User: I have a small helical binder modelled against a MarR family transcriptional regulator from Oscillospiraceae. Which part of the target does it cover?
Target sequence: MICQNLVEELEEAYTLITVVEEEMVENAKKLDLSLAEVHMLQAIGKNKEKGRTISELAAERYITLSSVTIAVNKLARKGYVLKTKAQRDGRVVYARLTEQGERVDRLYRRFHQSLAHNMVEGFSEEEKQVLLKGIGRLNNFLQHRIEKMEASK
Starting binder sequence: MTEEEFRKLARRILREVEERIGKKSKGDLDFAQEYEAMSDIIDEYDERPGDNPLSAEEVFDIIEEEMDKVNKRRRKQ

The predicted pose of the binder on its target:
Amino acid sequence: MICQNLVEELEEAYTLITVVEEEMVENAKKLDLSLAEVHMLQAIGKNKEKGRTISELAAERYITLSSVTIAVNKLARKGYVLKTKAQRDGRVVYARLTEQGERVDRLYRRFHQSLAHNMVEGFSEEEKQVLLKGIGRLNNFLQHRIEKMEASK
Amino acid sequence: MTEEEFRKLARRILREVEERIGKKSKGDLDFAQEYEAMSDIIDEYDERPGDNPLSAEEVFDIIEEEMDKVNKRRRKQ
Repeated sequence: MICQNLVEELEEAYTLITVVEEEMVENAKKLDLSLAEVHMLQAIGKNKEKGRTISELAAERYITLSSVTIAVNKLARKGYVLKTKAQRDGRVVYARLTEQGERVDRLYRRFHQSLAHNMVEGFSEEEKQVLLKGIGRLNNFLQHRIEKMEASK
Repeated sequence: MTEEEFRKLARRILREVEERIGKKSKGDLDFAQEYEAMSDIIDEYDERPGDNPLSAEEVFDIIEEEMDKVNKRRRKQ
């Protein structure tokens, strides 16, 4: 019974987060960004100083190098990303956020911080640790499944 | 511009954003409203002549702190 309720809650949460995030981005029409592009900006923003390579982004996003290259190029044309070549190896391309890209990334992160805060509000420290443990186990399970899928190709 | 002067700038622009939203809107500013406010604040700060003593990180952190105060007040309304 508890496991069935958990399945229903996970499916609902995924749907609702997706709907809210799409509406957030659509309501900010002046940005001219898709939700996928906002997610790419967030991934790039995880290393503000050096930026991230195309390979790092593809691995984190679980998509192809060509898909990342296309998204990064579009974001650069829109003014959200700067591409730079590594000094030692010109074949390595880093993507970094511009100031406009950082505005989007920071505000998008505020939404996720709000979700986390509301989820654990009123929990004891022990209850928070149990929640983190459960989420961590889910993530490990999914990552292992992805690795098995890619190993069988 | 000092940190305190920048906070005053941020507060003024955030109030202007609230005035444009009107009295019917309640609760936290939405994503588009926060982007507009952040953009207006940064654009005005960047238009000042001379050195900008706040780092880019400090500028973002201060704006977010001031937005948090606005959102907290709006939740009480």

Reply: Mostly one long target helix, E99 to R110. A greasy patch (target M24, A28, L31, L107, Y108) receives binder F31 and Y35 from helix 2. Beside it runs a basic strip, target R103, R106 and R110, faced by binder acids such as E34, D43, D61, E64 and D68. Target E99 and E102 add negative charge at one end. Everything here, poses and verdicts alike, comes from computation; nobody has measured binding.

User: Take the first candidate, E64D/D68L, both on helix 3. E64 touches target R106 and R110 and salt-bridges R106; D68 salt-bridges R110. Is it likely to make the binder stickier toward the target?

Reply: No, likely less sticky, by a wide margin, so the start remains the incumbent. D64 keeps the R106 salt bridge and its touch on R110, but L68 only grazes R110. Leucine has no charge to offer an arginine, which may be part of the loss.

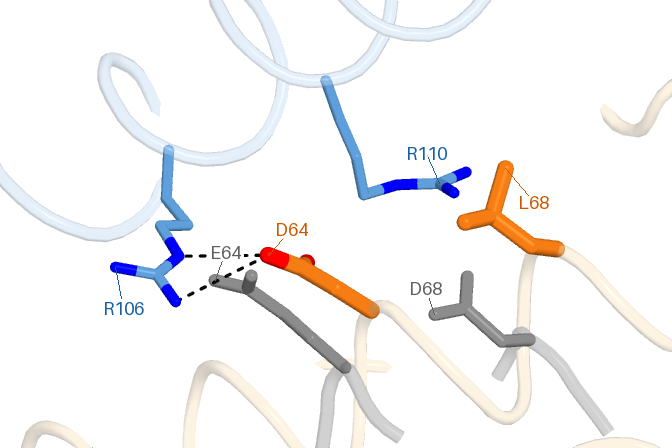
Close-up of E64D/D68L, with old side chains gray, new ones orange, and target R106 and R110 blue. Dashes in these pictures mark polar contacts in a single prediction; the text goes by what most predictions agree on, which may be fewer bonds.

User: Next, E34M/E64R. On helix 2, E34 rests on target L107 and salt-bridges R110; E64 is as before. Would this pair hurt how the binder sticks to the target?

Reply: Yes, it's predicted to hurt, and severely; the incumbent stays. The model finds no placement it trusts, so there are no new contacts to read. A likely problem is charge: R64 would put a positive side chain where an acid had faced target R106 and R110.

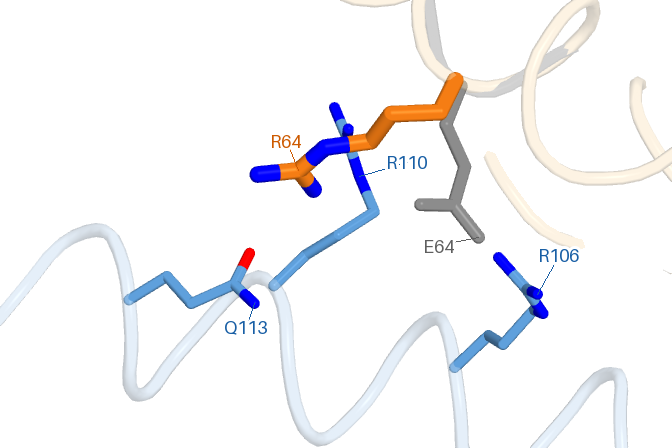
E64R laid onto the earlier design's pose, near target R106, R110 and Q113.

User: What about F60E/E64Q? F60, on helix 3, lies against target E102, R103 and R106. Would this candidate bind the target weaker than the incumbent, or stronger?

Reply: Much weaker, most likely, and it is dropped. E60 gains a salt bridge with target R106 but sits near E102, another negative charge. Q64 still touches R106, and its backbone hydrogen-bonds to R110, but its salt bridge is gone. Binder E57 also loses its salt bridge with target K48. Giving up both an aromatic ring and a charge probably costs more than the new pairing returns.

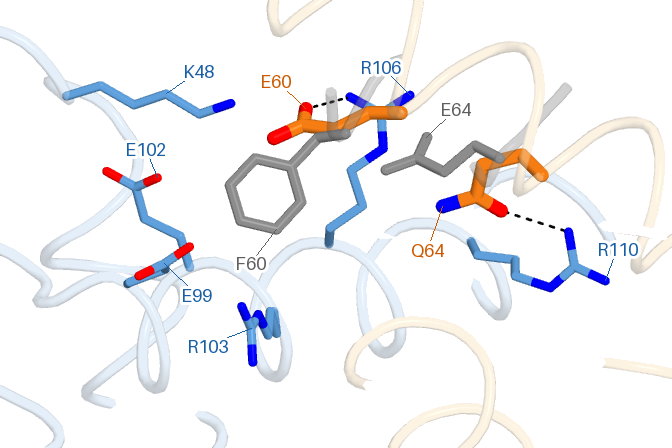
Close-up of F60E/E64Q with target K48, E99, E102, R103, R106 and R110.

User: Now A56R/K72E, again on helix 3, where neither old residue has a steady target contact. Likely stickier?

Reply: Yes, likely stickier, by a clear margin, and this becomes the incumbent. R56 forms a salt bridge with target E99, a sensible match of opposite charges. E72 still touches nothing steadily, though the two edits were only judged together.

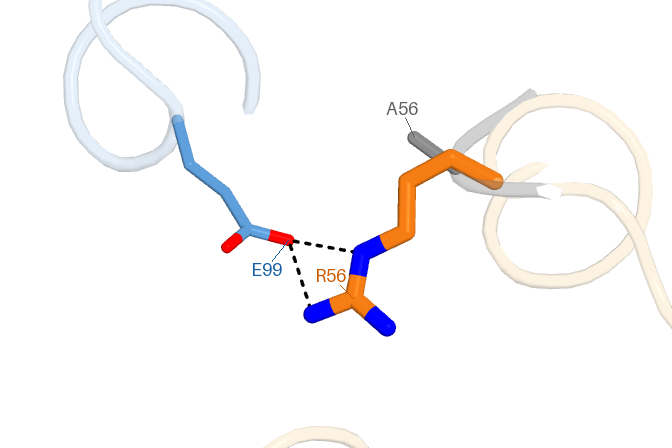
Close-up of A56R beside target E99.

User: From there, E34S/R56I. E34 holds target L107 and R110, and R56 pairs with target E99. Would that hurt?

Reply: Yes, it's predicted to hurt a great deal, so R56 and E34 both stay. No reliable pose emerges, and the contacts can't be compared. Each edit removes a charge that had an opposite partner, which may explain the drop.

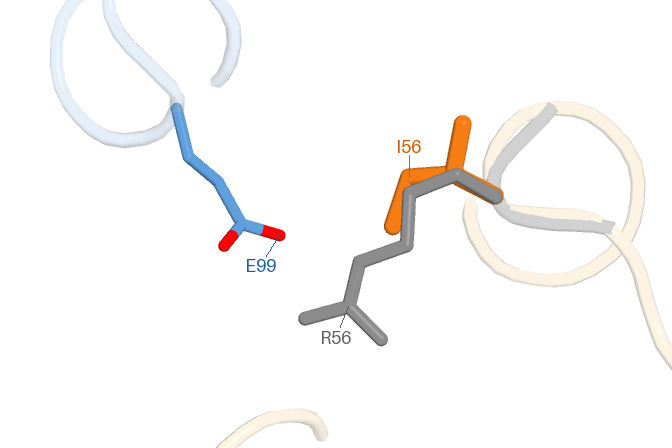
R56I laid onto the earlier design's pose, near target E99.

User: Consider S39N/D46N on helix 2. S39 hydrogen-bonds to target R103, while D46 sits near target E99, negative beside negative. Weaker than the incumbent, or stronger?

Reply: Stronger, most likely, by a clear margin; both edits carry forward. N39 keeps the hydrogen bond to target R103, and N46 now makes one to E99. R56 shifts too: it salt-bridges target E102, still lies against E99, and its side chain hydrogen-bonds to the backbone of T98. Relieving the repulsion at E99 is a plausible contributor.

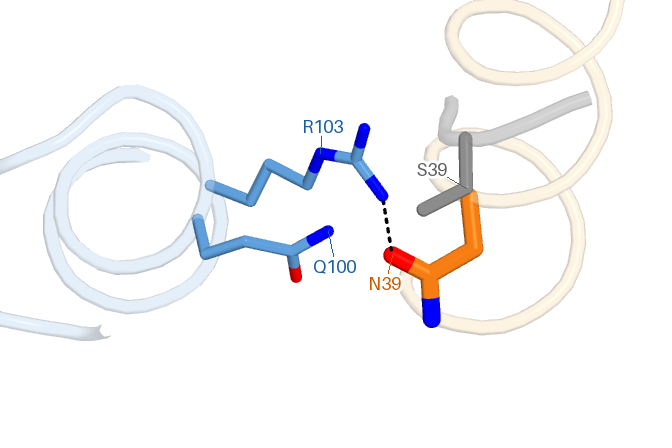
Close-up of S39N with target Q100 and R103.

User: Then E57D/F60W on helix 3. E57 salt-bridges target K48 and R106, with E102 uncomfortably near; F60 now reaches target E99 as well as E102, R103 and R106. Would the swap make the binder stickier?

Reply: No, likely far less sticky, and the incumbent holds. W60 hydrogen-bonds to target E102 and still covers E102, R103 and R106, but loses E99. D57 makes only slight contact with R106 and none with K48, and R56 loses its hold on T98 and E99. The bulkier tryptophan may disturb its neighbors.

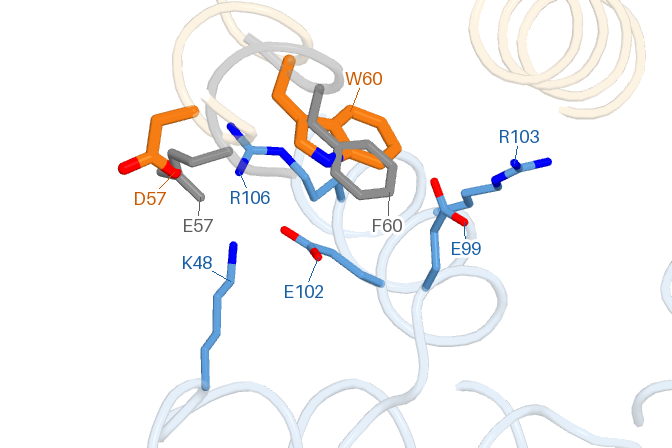
Close-up of E57D/F60W with target K48, E99, E102, R103 and R106.

User: How about M38Y/E64D/D68Q? M38, on helix 2, covers target R103 and L107; E64 and D68 serve R106 and R110 as before. Would it hurt?

Reply: Yes, a large loss is predicted, and the candidate is set aside. Y38 covers the same two residues and D64 keeps its R106 salt bridge, but D64 no longer touches R110 and Q68 hardly reaches it. Neutral glutamine can't replace the charge pairing at R110, a likely part of the cost.

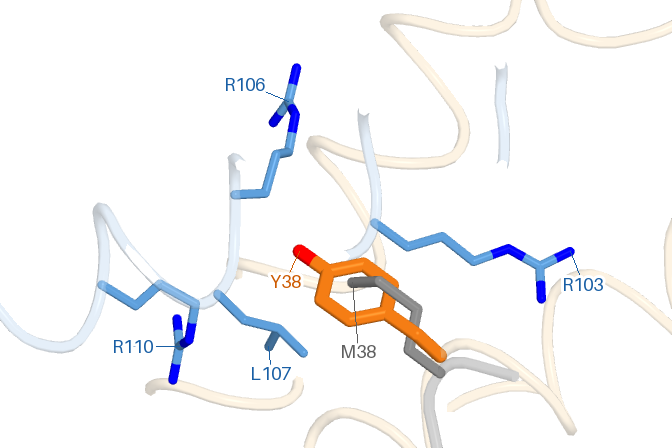
Close-up of M38Y with target R103, R106, L107 and R110.

User: And F60D/E64N, at the same two helix 3 positions facing target E99, E102, R103, R106 and R110? Weaker or stronger?

Reply: Much weaker, most likely; neither edit is kept. D60 salt-bridges target R106 but loses the other three residues F60 covered. N64 hydrogen-bonds to R110 through both side chain and backbone, yet gives up the R106 salt bridge. The small, charged D60 probably can't replace the broad contact of a ring.

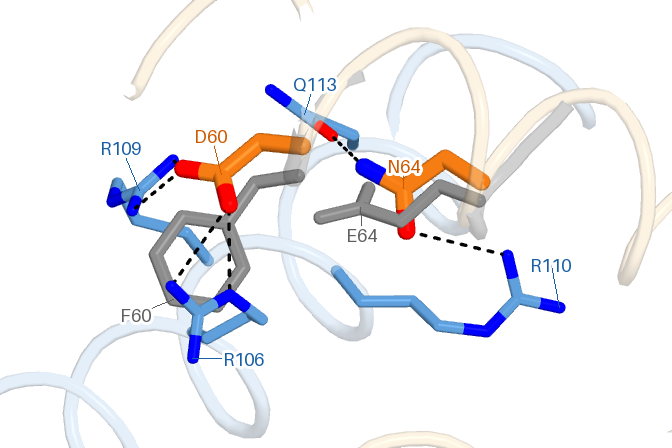
Close-up of F60D/E64N, the old binder laid onto the new pose, with target R106, R109, R110 and Q113.

User: Try M38E/F60Y. M38 lies on target R103 and L107, and F60 spans E99 to R106. Is that likely to be stickier?

Reply: No, likely much less sticky, so M38 and F60 remain. E38 gains a salt bridge with target R103, but binder D43 loses its own with that residue. Y60 hydrogen-bonds to E99 and keeps R103 and R106, but not E102. Binder D28 also picks up a hydrogen bond to target S114. The new acid may simply compete with D43 for the same arginine.

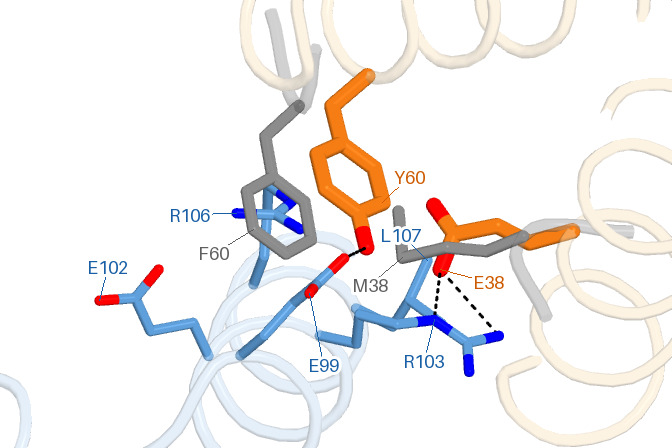
Close-up of M38E/F60Y with target E99, E102, R103, R106 and L107.

User: Would F60R/M67Y hurt? M67, further along helix 3, sits on target L107 and R110.

Reply: Yes, it's predicted to hurt badly, and the incumbent is unchanged. R60 salt-bridges target E102 but crowds R106, positive against positive, which is a likely penalty. Y67 keeps both of M67's contacts. Y35 and N39 gain hydrogen bonds to target Q100, without rescuing the result.

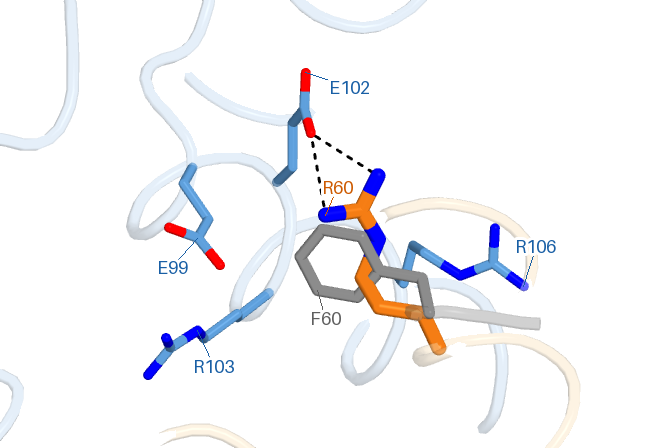
Close-up of F60R with target E99, E102, R103 and R106.

User: On helix 2, A32F/N39Y: A32 nestles against target N27 and A28, and N39 hydrogen-bonds to R103. Weaker than the incumbent, or stronger?

Reply: Far weaker, most likely, so both old residues stay. The model offers no dependable pose, hence no contacts to compare. Both replacements are much larger, and the space may not admit them.

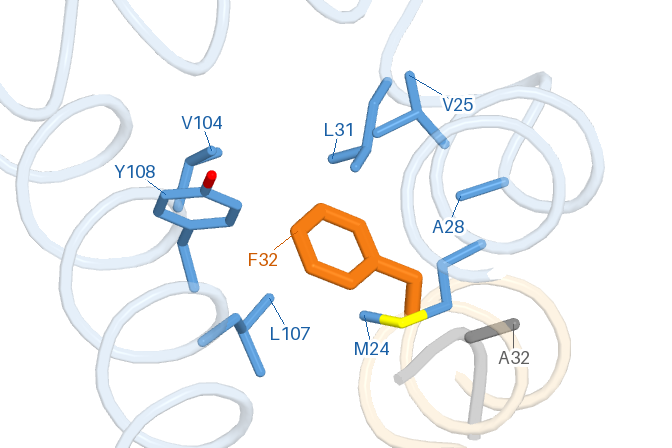
Close-up of A32F with target M24, V25, A28, L31, V104, L107 and Y108.

User: What of E57P/F60M, replacing the acid that pairs with target K48 and R106 and the ring over E99, E102, R103 and R106? Stickier?

Reply: No, likely far less sticky, and it goes no further. P57 has only a faint contact with target R106. M60 retains E102, R103 and R106 but loses E99. R56 regains a salt bridge with E99 while losing its bond to T98. Proline carries no charge for K48 or R106, which probably matters.

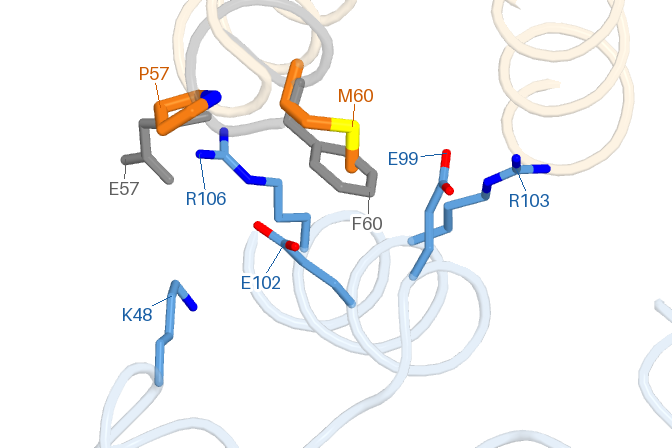
Close-up of E57P/F60M with target K48, E99, E102, R103 and R106.

User: Now Q33E/E57D/M67F. Q33, on helix 2, has no steady target contact; E57 and M67 keep the roles already described. Would this hurt?

Reply: No, it should help, actually, by a clear margin, and this is the new incumbent. D57 holds both salt bridges, to target K48 and R106, with E102 still close. F67 keeps L107 and R110, and E33 touches nothing steadily. With contacts this similar, they don't explain the gain.

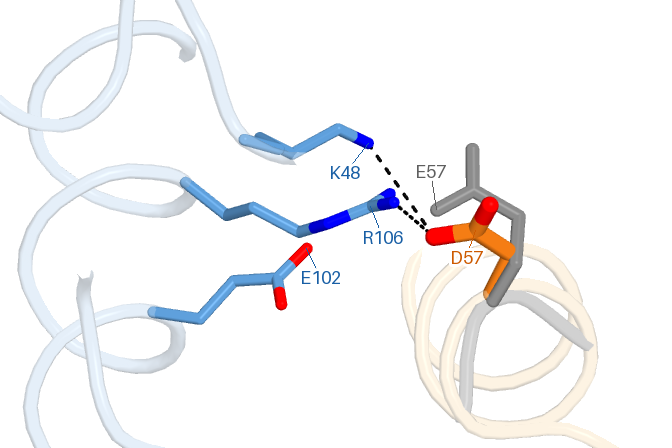
Close-up of E57D with target K48, E102 and R106.

User: Then F31Y/F60Y. F31 fills the greasy patch of target M24, A28, L31, L107 and Y108; F60 covers E99, E102, R103 and R106. Weaker or stronger?

Reply: Much weaker, most likely; both phenylalanines stay. Y31 keeps all five contacts and adds a hydrogen bond to the backbone of target V104. Y60 touches only R106, and R56 loses its bonds to the backbone of L97 and T98. The shrunken contact at position 60 is a plausible cause, though F31Y isn't tested alone.

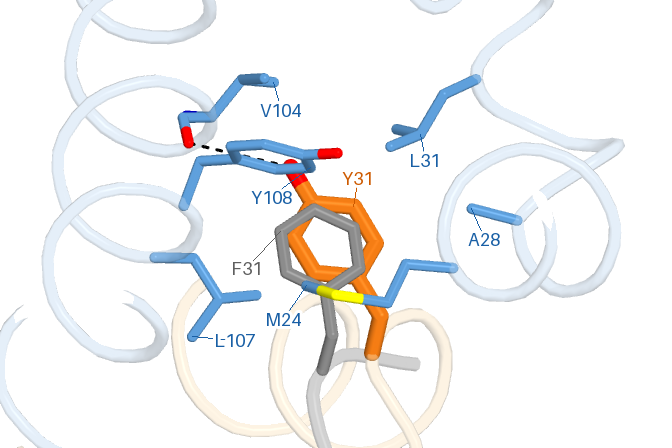
Close-up of F31Y with target M24, A28, L31, V104, L107 and Y108.

User: Is E34K/I42F likely to be stickier? E34 serves target L107 and R110, and I42, also on helix 2, rests on R103.

Reply: No, likely far less sticky, and the incumbent stands. No trustworthy pose comes out. K34 would set a positive charge near target R110, where repulsion is a reasonable suspicion.

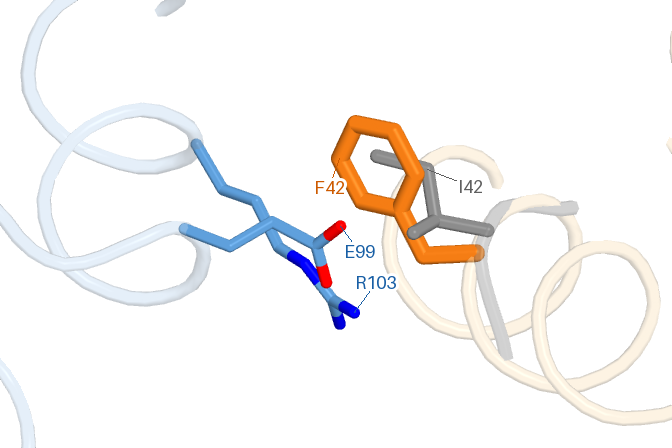
I42F laid onto the earlier design's pose, with target E99 and R103.

User: Would E34W/Y35L hurt? Y35 covers target L31, V104 and L107, next to E34's contacts.

Reply: Yes, a heavy loss is predicted, so E34 and Y35 are retained. Again the model settles on no convincing pose. Tryptophan can't supply the negative charge that paired with target R110, one likely reason.

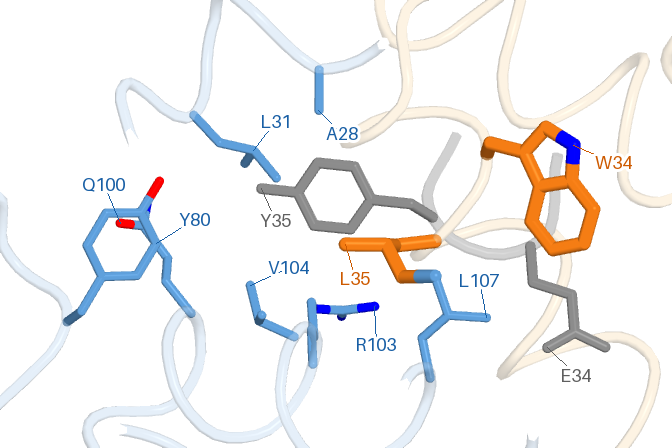
Close-up of E34W/Y35L with target A28, L31, Y80, Q100, R103, V104 and L107.

User: And the milder Y35F/F67L, where F67 sits on target L107 and R110? Weaker than the incumbent, or stronger?

Reply: Weaker, most likely, clearly but not drastically, and it isn't adopted. F35 keeps all of Y35's contacts. L67 keeps target R110 but loses L107, and F60 loses E99. Leucine's lack of a flat ring may leave that contact thinner.

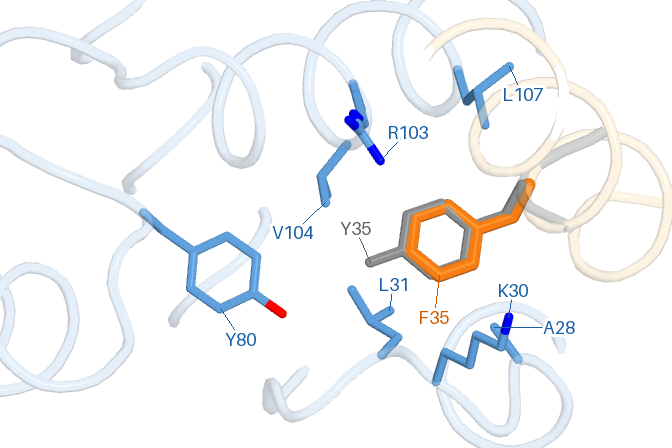
Close-up of Y35F with target A28, K30, L31, Y80, R103, V104 and L107.

User: Which design comes out on top?

Reply: The one carrying Q33E, S39N, D46N, A56R, E57D, M67F and K72E. It is predicted to bind far better than the start, with a confident modelled interface.
Final binder sequence: MTEEEFRKLARRILREVEERIGKKSKGDLDFAEEYEAMNDIIDEYNERPGDNPLSRDEVFDIIEEEFDKVNERRRKQ

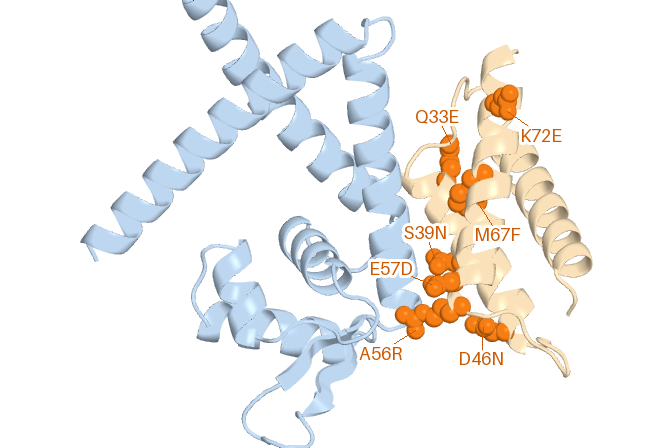
The whole final complex, target pale blue and binder pale orange, with side chains that differ from the start as orange spheres.

User: So what does this target want from a binder?

Reply: The predictions favor a greasy anchor flanked by matched charges. On helix 2, F31 and Y35 fill the patch around target L31 and L107, and A32 looks best kept small. E34 should stay acidic for target R110: methionine, serine, lysine and tryptophan all fared far worse there, each alongside another edit. N39 and D43 engage R103, and N46 suits E99 better on paper than an acid does.

On helix 3, a positive R56 fits between target E99 and E102, and an acid at 57 answers K48 and R106. Position 60 wants phenylalanine: acids, arginine, tyrosine, tryptophan and methionine all came with large predicted losses, even when they gained a polar bond. Keep glutamate at 64, since even aspartate appeared only in losing candidates, and keep an acid at 68 for R110. Phenylalanine at 67 sits in the best design.

Avoid positive charge facing target R106 and R110, extra negative charge beside E99 and E102, and bulk at 32. Most edits were tried in groups, so the blame for any single one stays tentative.